# Changing a minibinder against a Methylorubrum endonuclease

The target is an endonuclease from Methylorubrum.

Target sequence: MICAVYLLAHKRDGTLYLGVTKDLSRRIWEHKTKAAPGFSARYAVDRLVWYEVYDRIDEAIAPEKALKKWRRAWKVALIEAMNPDWSDLYERLNA

Starting minibinder: NNEEEEEAAFLVPVMVTALLNGNDKFGIELLKKFIPGVDEKEFKKAFAALEKAKKAGASKKELEKVAKKELKKLRKEAKKNQ

A model of the two together, with the target as the first chain:
Amino acid sequence: MICAVYLLAHKRDGTLYLGVTKDLSRRIWEHKTKAAPGFSARYAVDRLVWYEVYDRIDEAIAPEKALKKWRRAWKVALIEAMNPDWSDLYERLNA
Amino acid sequence: NNEEEEEAAFLVPVMVTALLNGNDKFGIELLKKFIPGVDEKEFKKAFAALEKAKKAGASKKELEKVAKKELKKLRKEAKKNQ
């Protein structure tokens, strides 16, 4: 299981969703299958475009809260620093 | 200065993320936008310092400390050219 802070996007430069989870693979699967009702399901925001791994979930809380307050342009820069193509990183988790 | 601290809270994680993902060119171009008037070689030196620390086994937190130090150097260089 992977604890992570993550960003989903609808498409390149699209609507962003910020989340935190104890199990990244399962949580992204829930978003993609709409088993996670709410914002991501309503707006089809299910492409994993960025994530940061933590050893424990309690270490992810402050980073998630800080990132929530970032300007959109800063979140976009963070995504592109990892993933300039805005590729769906979900396949990377399965490797 | 409060603005510089806010920028560091964003620029430091982005510098480290770019380094760890092999996207140093993106990181340099971003820094140029926030720290104008600095020769590109100084930005390359900053990423070289991060790379050296990474090869020496630096953790992500240690890389962030190096990035903070390098960011201060870049800002000093920018002020020198004013």

All structures and outcomes here are computed predictions, untested by experiment.

## A9R, F10V and T17D

Combining A9R, F10V and T17D makes predicted binding far weaker, and no reliable pose emerges. In the binder's first helix, Ala9 grazes target Trp70, Phe10 rests against Trp70, Trp74 and Ala77, and Thr17 meets Leu78, Ala81 and Met82. Losing a ring or placing charges on this largely nonpolar surface could each be costly. The starting design remains the parent sequence.

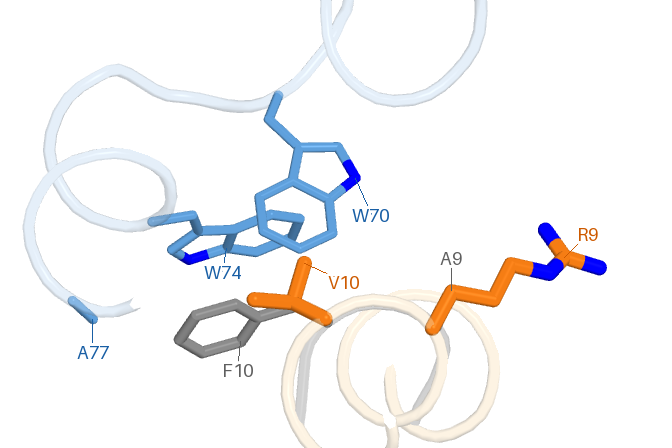
F10V and A9R near target Trp70, Trp74 and Ala77, with old side chains gray, new ones orange and target residues blue. Throughout, dashed lines are the polar contacts of just the one model drawn; the text follows the consensus of the predictions, so the two can differ.

## F10T

With F10T alone, predicted binding is much weaker. The binder loses its ring against target Trp70 and Trp74, and the model cannot place it with confidence. Threonine is probably too short and polar to cover those two broad aromatic side chains.

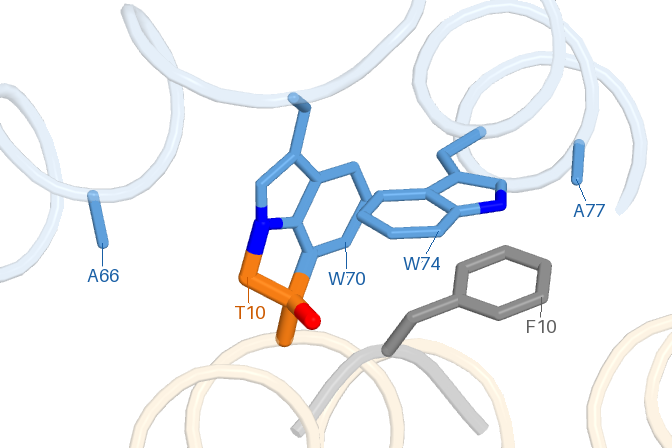
F10T with target Trp70, Trp74 and Ala77.

## N21W

N21W greatly weakens predicted binding. Binder Asn21, in the first helix, lies against target Met82, whereas the variant has no dependable pose. Tryptophan can suit a methionine neighbor, but there may be too little room for it here.

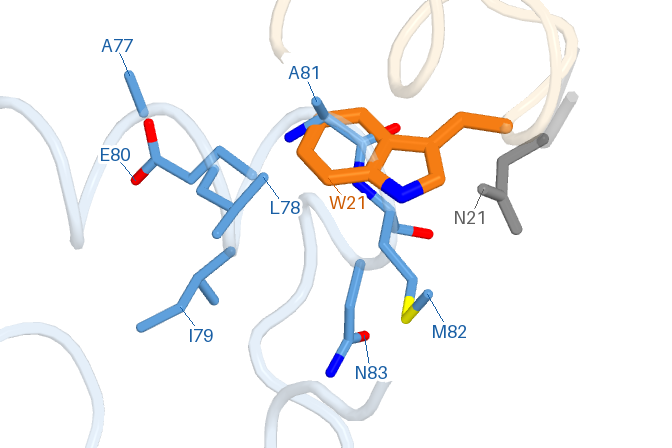
N21W beside target Ala81, Met82 and Asn83.

## P13A, L19V and D24S

Together, P13A, L19V and D24S give stronger predicted binding, and this variant becomes the parent sequence. Binder Pro13 leans on target Trp70, while Ala13 only brushes Trp70 and Leu78. Positions 19 and 24 make no lasting target contact before or after.

Elsewhere, binder Glu6, Glu7 and Phe34 now meet target Trp74. Removing a proline may let the first helix settle more favorably, though no variant separates the three changes.

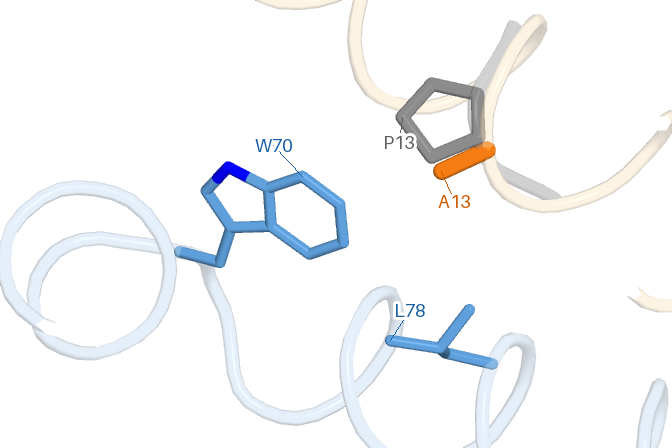
P13A with target Trp70 and Leu78.

## F10I, N21L and F26Q

Predicted binding is far weaker with F10I, N21L and F26Q, leaving the pose uncertain. The binder loses its ring at the target's tryptophans, gains a branched side chain by Met82, and gives up second-helix Phe26, which starts out against target Ala77, Glu80 and Ala81. Any of these could contribute.

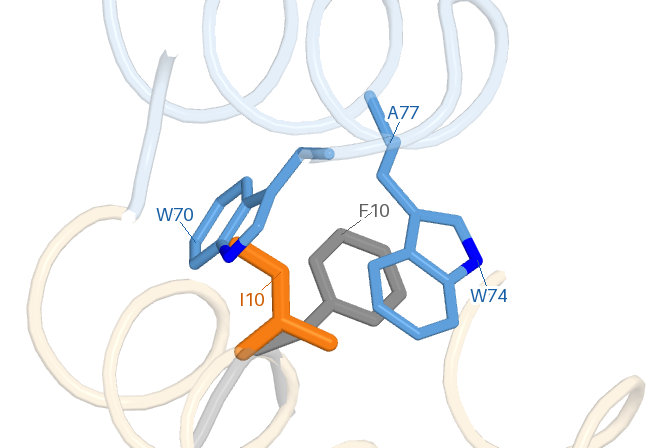
F10I with target Trp70, Trp74 and Ala77.

## N21V

N21V leads to much weaker predicted binding, with no trustworthy pose to replace binder Asn21's contact with target Met82. Valine is far smaller than tryptophan, so size alone is an unlikely explanation. Its branch close to the backbone may fit poorly or unsettle the helix.

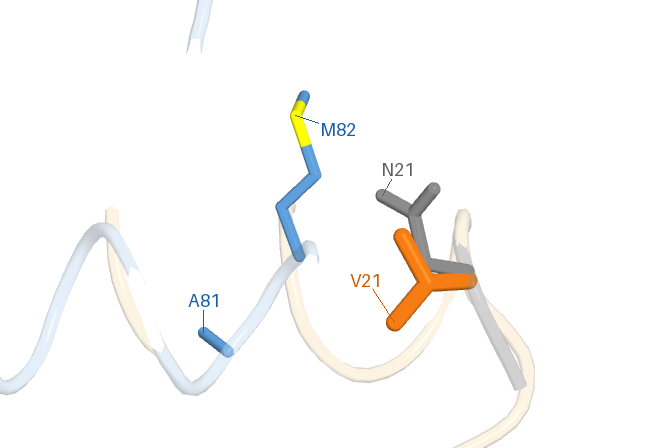
N21V beside target Ala81 and Met82.

## F10D

For F10D, predicted binding is far weaker and the binder's placement is unresolved. Aspartate puts a short, charged group where the ring covers target Trp70, Trp74 and Ala77. As with threonine, lost nonpolar contact is a likely cause, perhaps compounded by the cost of shielding a charge from water.

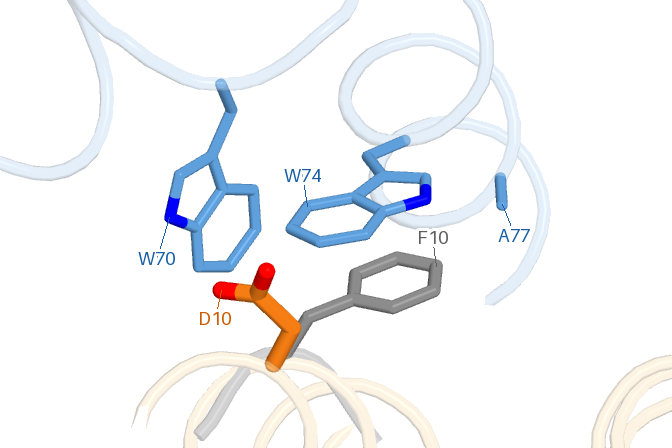
F10D with target Trp70, Trp74 and Ala77.

## T17K

T17K sharply weakens predicted binding, and the model finds no convincing pose. Binder Thr17 sits by target Ala81 and Met82, a nonpolar patch that seems to suit a compact residue. Lysine's length and charge may both be hard to accommodate.

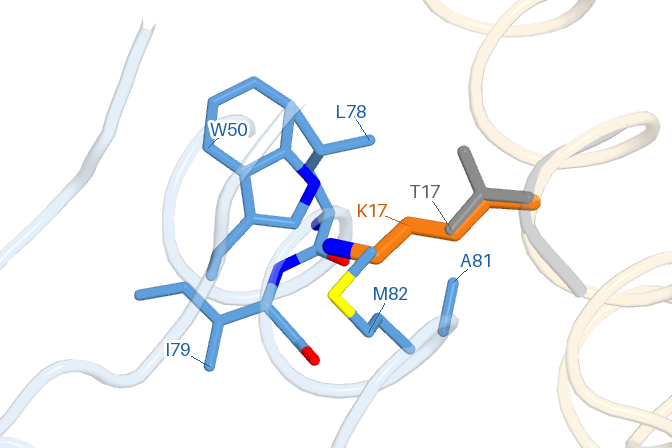
T17K near target Leu78, Ala81 and Met82.

## F34V

Much weaker predicted binding follows F34V. In the parent sequence, Phe34 reaches from the binder's second helix to target Trp74, but the variant cannot be placed reliably. Valine is also nonpolar, which suggests that the ring's reach and shape matter, whether for this contact or for the binder's own fold.

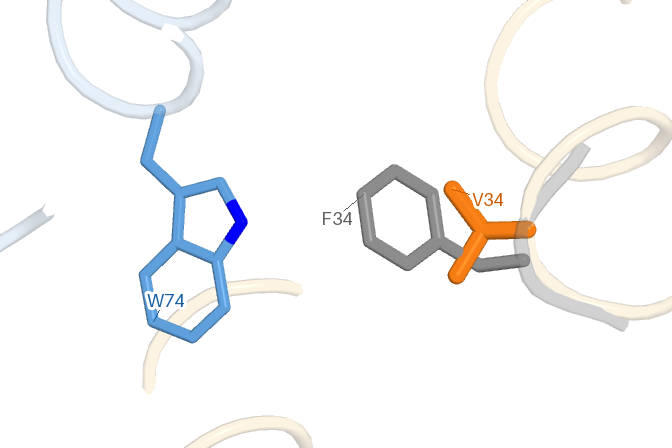
F34V with target Trp74.

## E7M

E7M makes predicted binding stronger and is carried into the parent sequence. Binder position 7, early in the first helix, lies against target Trp74 before and after. Methionine plausibly suits that ring better than a charged glutamate does.

Other contacts shift too. Binder Val14 gains target Ala77 and binder Leu30 gains Ala81, while binder Phe26 leaves both alanines for target Pro84.

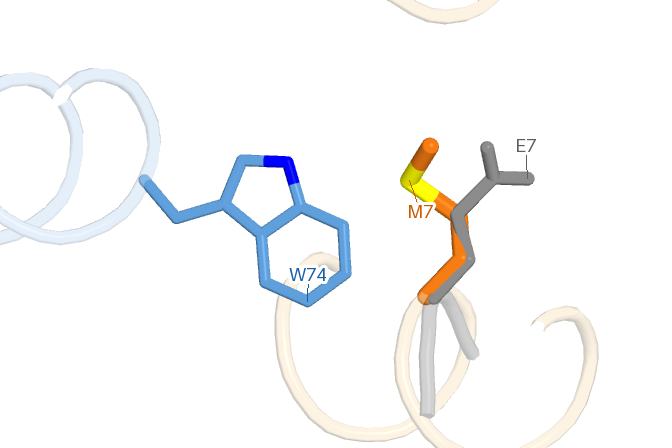
E7M with target Trp74.

## F26K

With F26K, predicted binding is stronger, and the change joins the parent sequence. Binder Phe26 rests on target Pro84. Lys26 keeps that contact, lies along target Glu80 and forms a salt bridge with it. Lysine appears to suit this spot because its carbon chain provides nonpolar contact while its positive tip pairs with the acid.

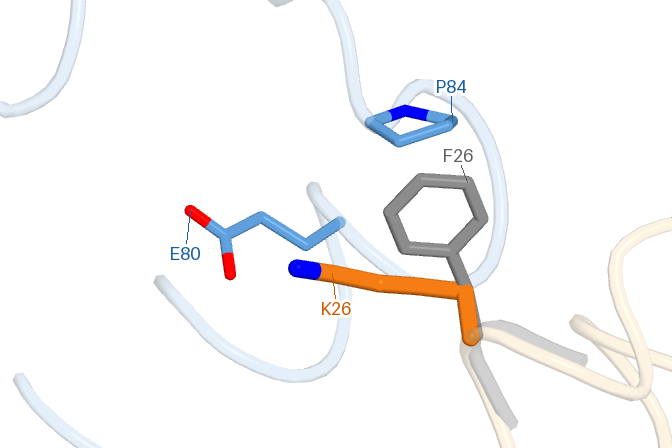
F26K with target Glu80 and Pro84.

## E3K, E6R and F10N

The combination of E3K, E6R and F10N gives weaker predicted binding. Binder Glu3 forms a salt bridge with target Arg71, and binder Glu6 touches Trp74, but neither positive replacement holds a contact. Binder Asn10 still meets both target tryptophans but loses Ala77, while binder Leu11 picks up Trp74. The lost charge pair and the lost ring are both plausible causes.

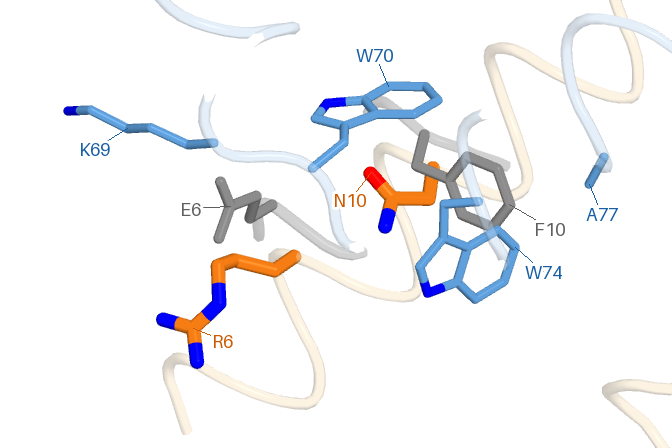
F10N and E6R near target Lys69, Trp70, Trp74 and Ala77.

## N21A

N21A leaves predicted binding about the same, so the parent sequence keeps Asn21. Alanine preserves the contact with target Met82, and elsewhere binder Glu64 comes near the like-charged target Glu52. Asparagine's amide therefore seems dispensable. Given the tryptophan and valine results, the position probably prefers a small side chain without a branch next to the backbone.

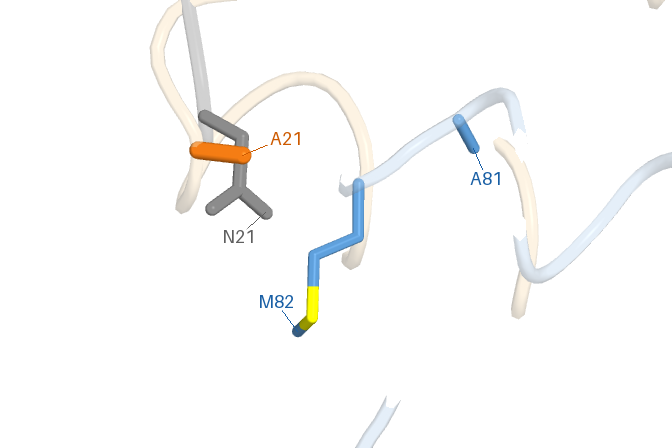
N21A beside target Ala81 and Met82.

## F10Q, N23E and K60L

F10Q, N23E and K60L together make predicted binding far weaker, with no credible pose. Besides losing Phe10, the binder loses second-helix Asn23, which hydrogen bonds to the backbone of target Ala81 and Met82 and touches Pro84. Leucine also cannot reproduce the salt bridge from Lys60, in the binder's fourth helix, to target Glu52. The separate costs are unknown.

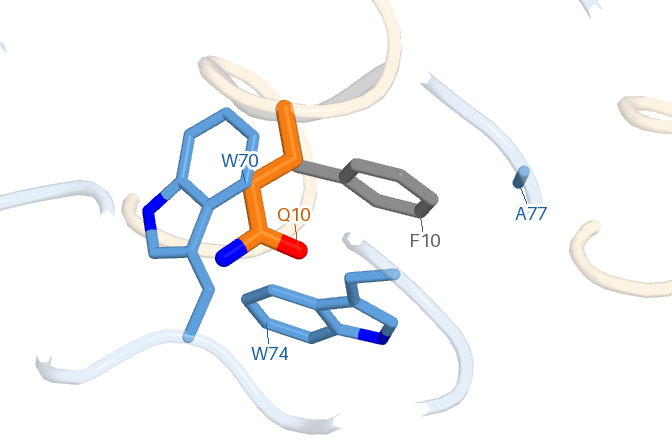
F10Q with target Trp70, Trp74 and Ala77.

## A18K

Predicted binding becomes much weaker with A18K, and the pose is no longer well defined. Ala18, in the binder's first helix, sits directly against target Ala81. Two facing methyl groups imply a close approach, which a long, charged lysine would probably obstruct.

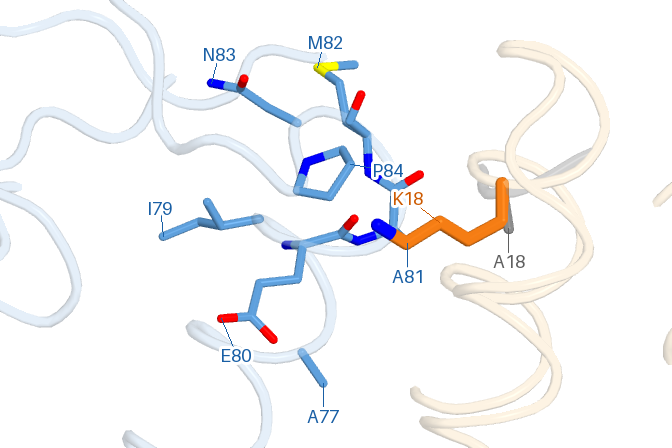
A18K near target Glu80, Ala81 and Met82.

## M7A

M7A makes little difference to predicted binding, and the parent sequence retains Met7. Binder Ala7 still touches target Trp74, although binder Glu6 no longer does. The earlier gain from E7M may thus owe more to removing glutamate than to adding a long side chain.

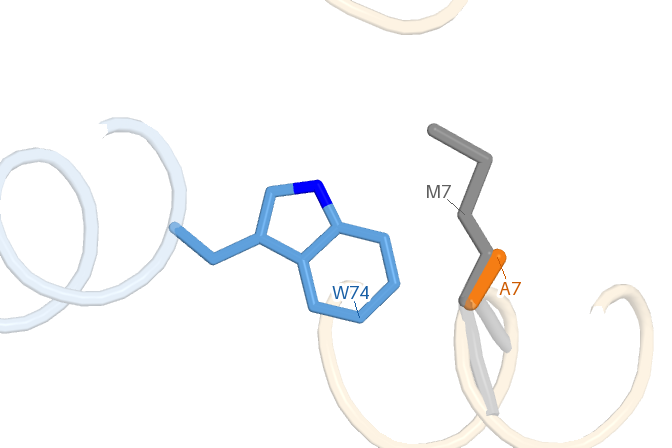
M7A with target Trp74.

## E6D, F10H and A18R

With E6D, F10H and A18R, predicted binding is far weaker and no clear pose is found. The changes shorten binder residue 6 beside target Trp74, put a smaller, more polar ring by the target's tryptophans, and add bulk and charge opposite target Ala81. That last change resembles A18K, but its share cannot be isolated.

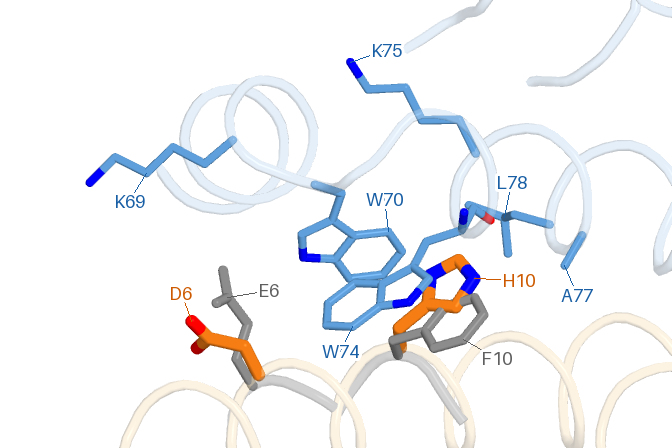
F10H and E6D near target Trp70, Trp74 and Ala77.

## The resulting design

The best design carries P13A, L19V, D24S, E7M and F26K. Its predicted binding is far stronger than the starting design's, and its interface is modelled with confidence.

Final sequence: NNEEEEMAAFLVAVMVTAVLNGNSKKGIELLKKFIPGVDEKEFKKAFAALEKAKKAGASKKELEKVAKKELKKLRKEAKKNQ

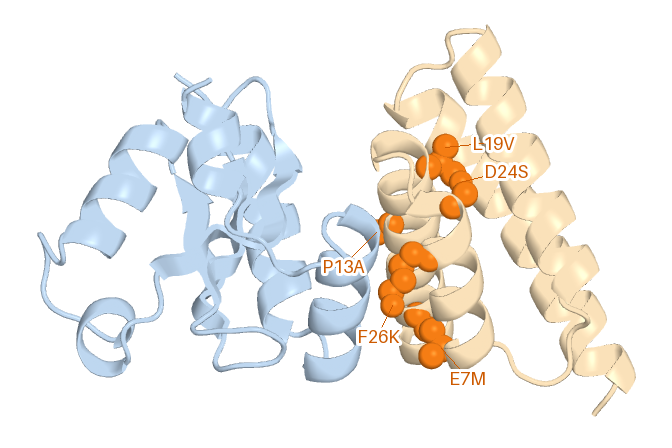
The final complex, with the target pale blue, the binder pale orange and changed side chains as orange spheres.

## What this target wants from a binder

The predictions favor aromatic cover for the target's tryptophans, with binder Phe10 on Trp70 and Trp74, and binder Phe34 on Trp74. Methionine or alanine serves at binder position 7. Binder Val14 and Leu30 add nonpolar contact with target Ala77.

Around target Ala81 and Met82, the predictions favor compact binder residues: Thr17, Ala18, and asparagine or alanine at 21. Binder Lys26 is preferred over phenylalanine beside target Glu80. The model also retains salt bridges from binder Glu3 to target Arg71 and from binder Lys60 to target Glu52, along with binder Asn23's hydrogen bonds to the target backbone, though none is tested alone.

In the binder, the predictions argue against small or polar replacements for Phe10, shrinking Phe34, long charged side chains at 17 or 18, and tryptophan or valine at 21.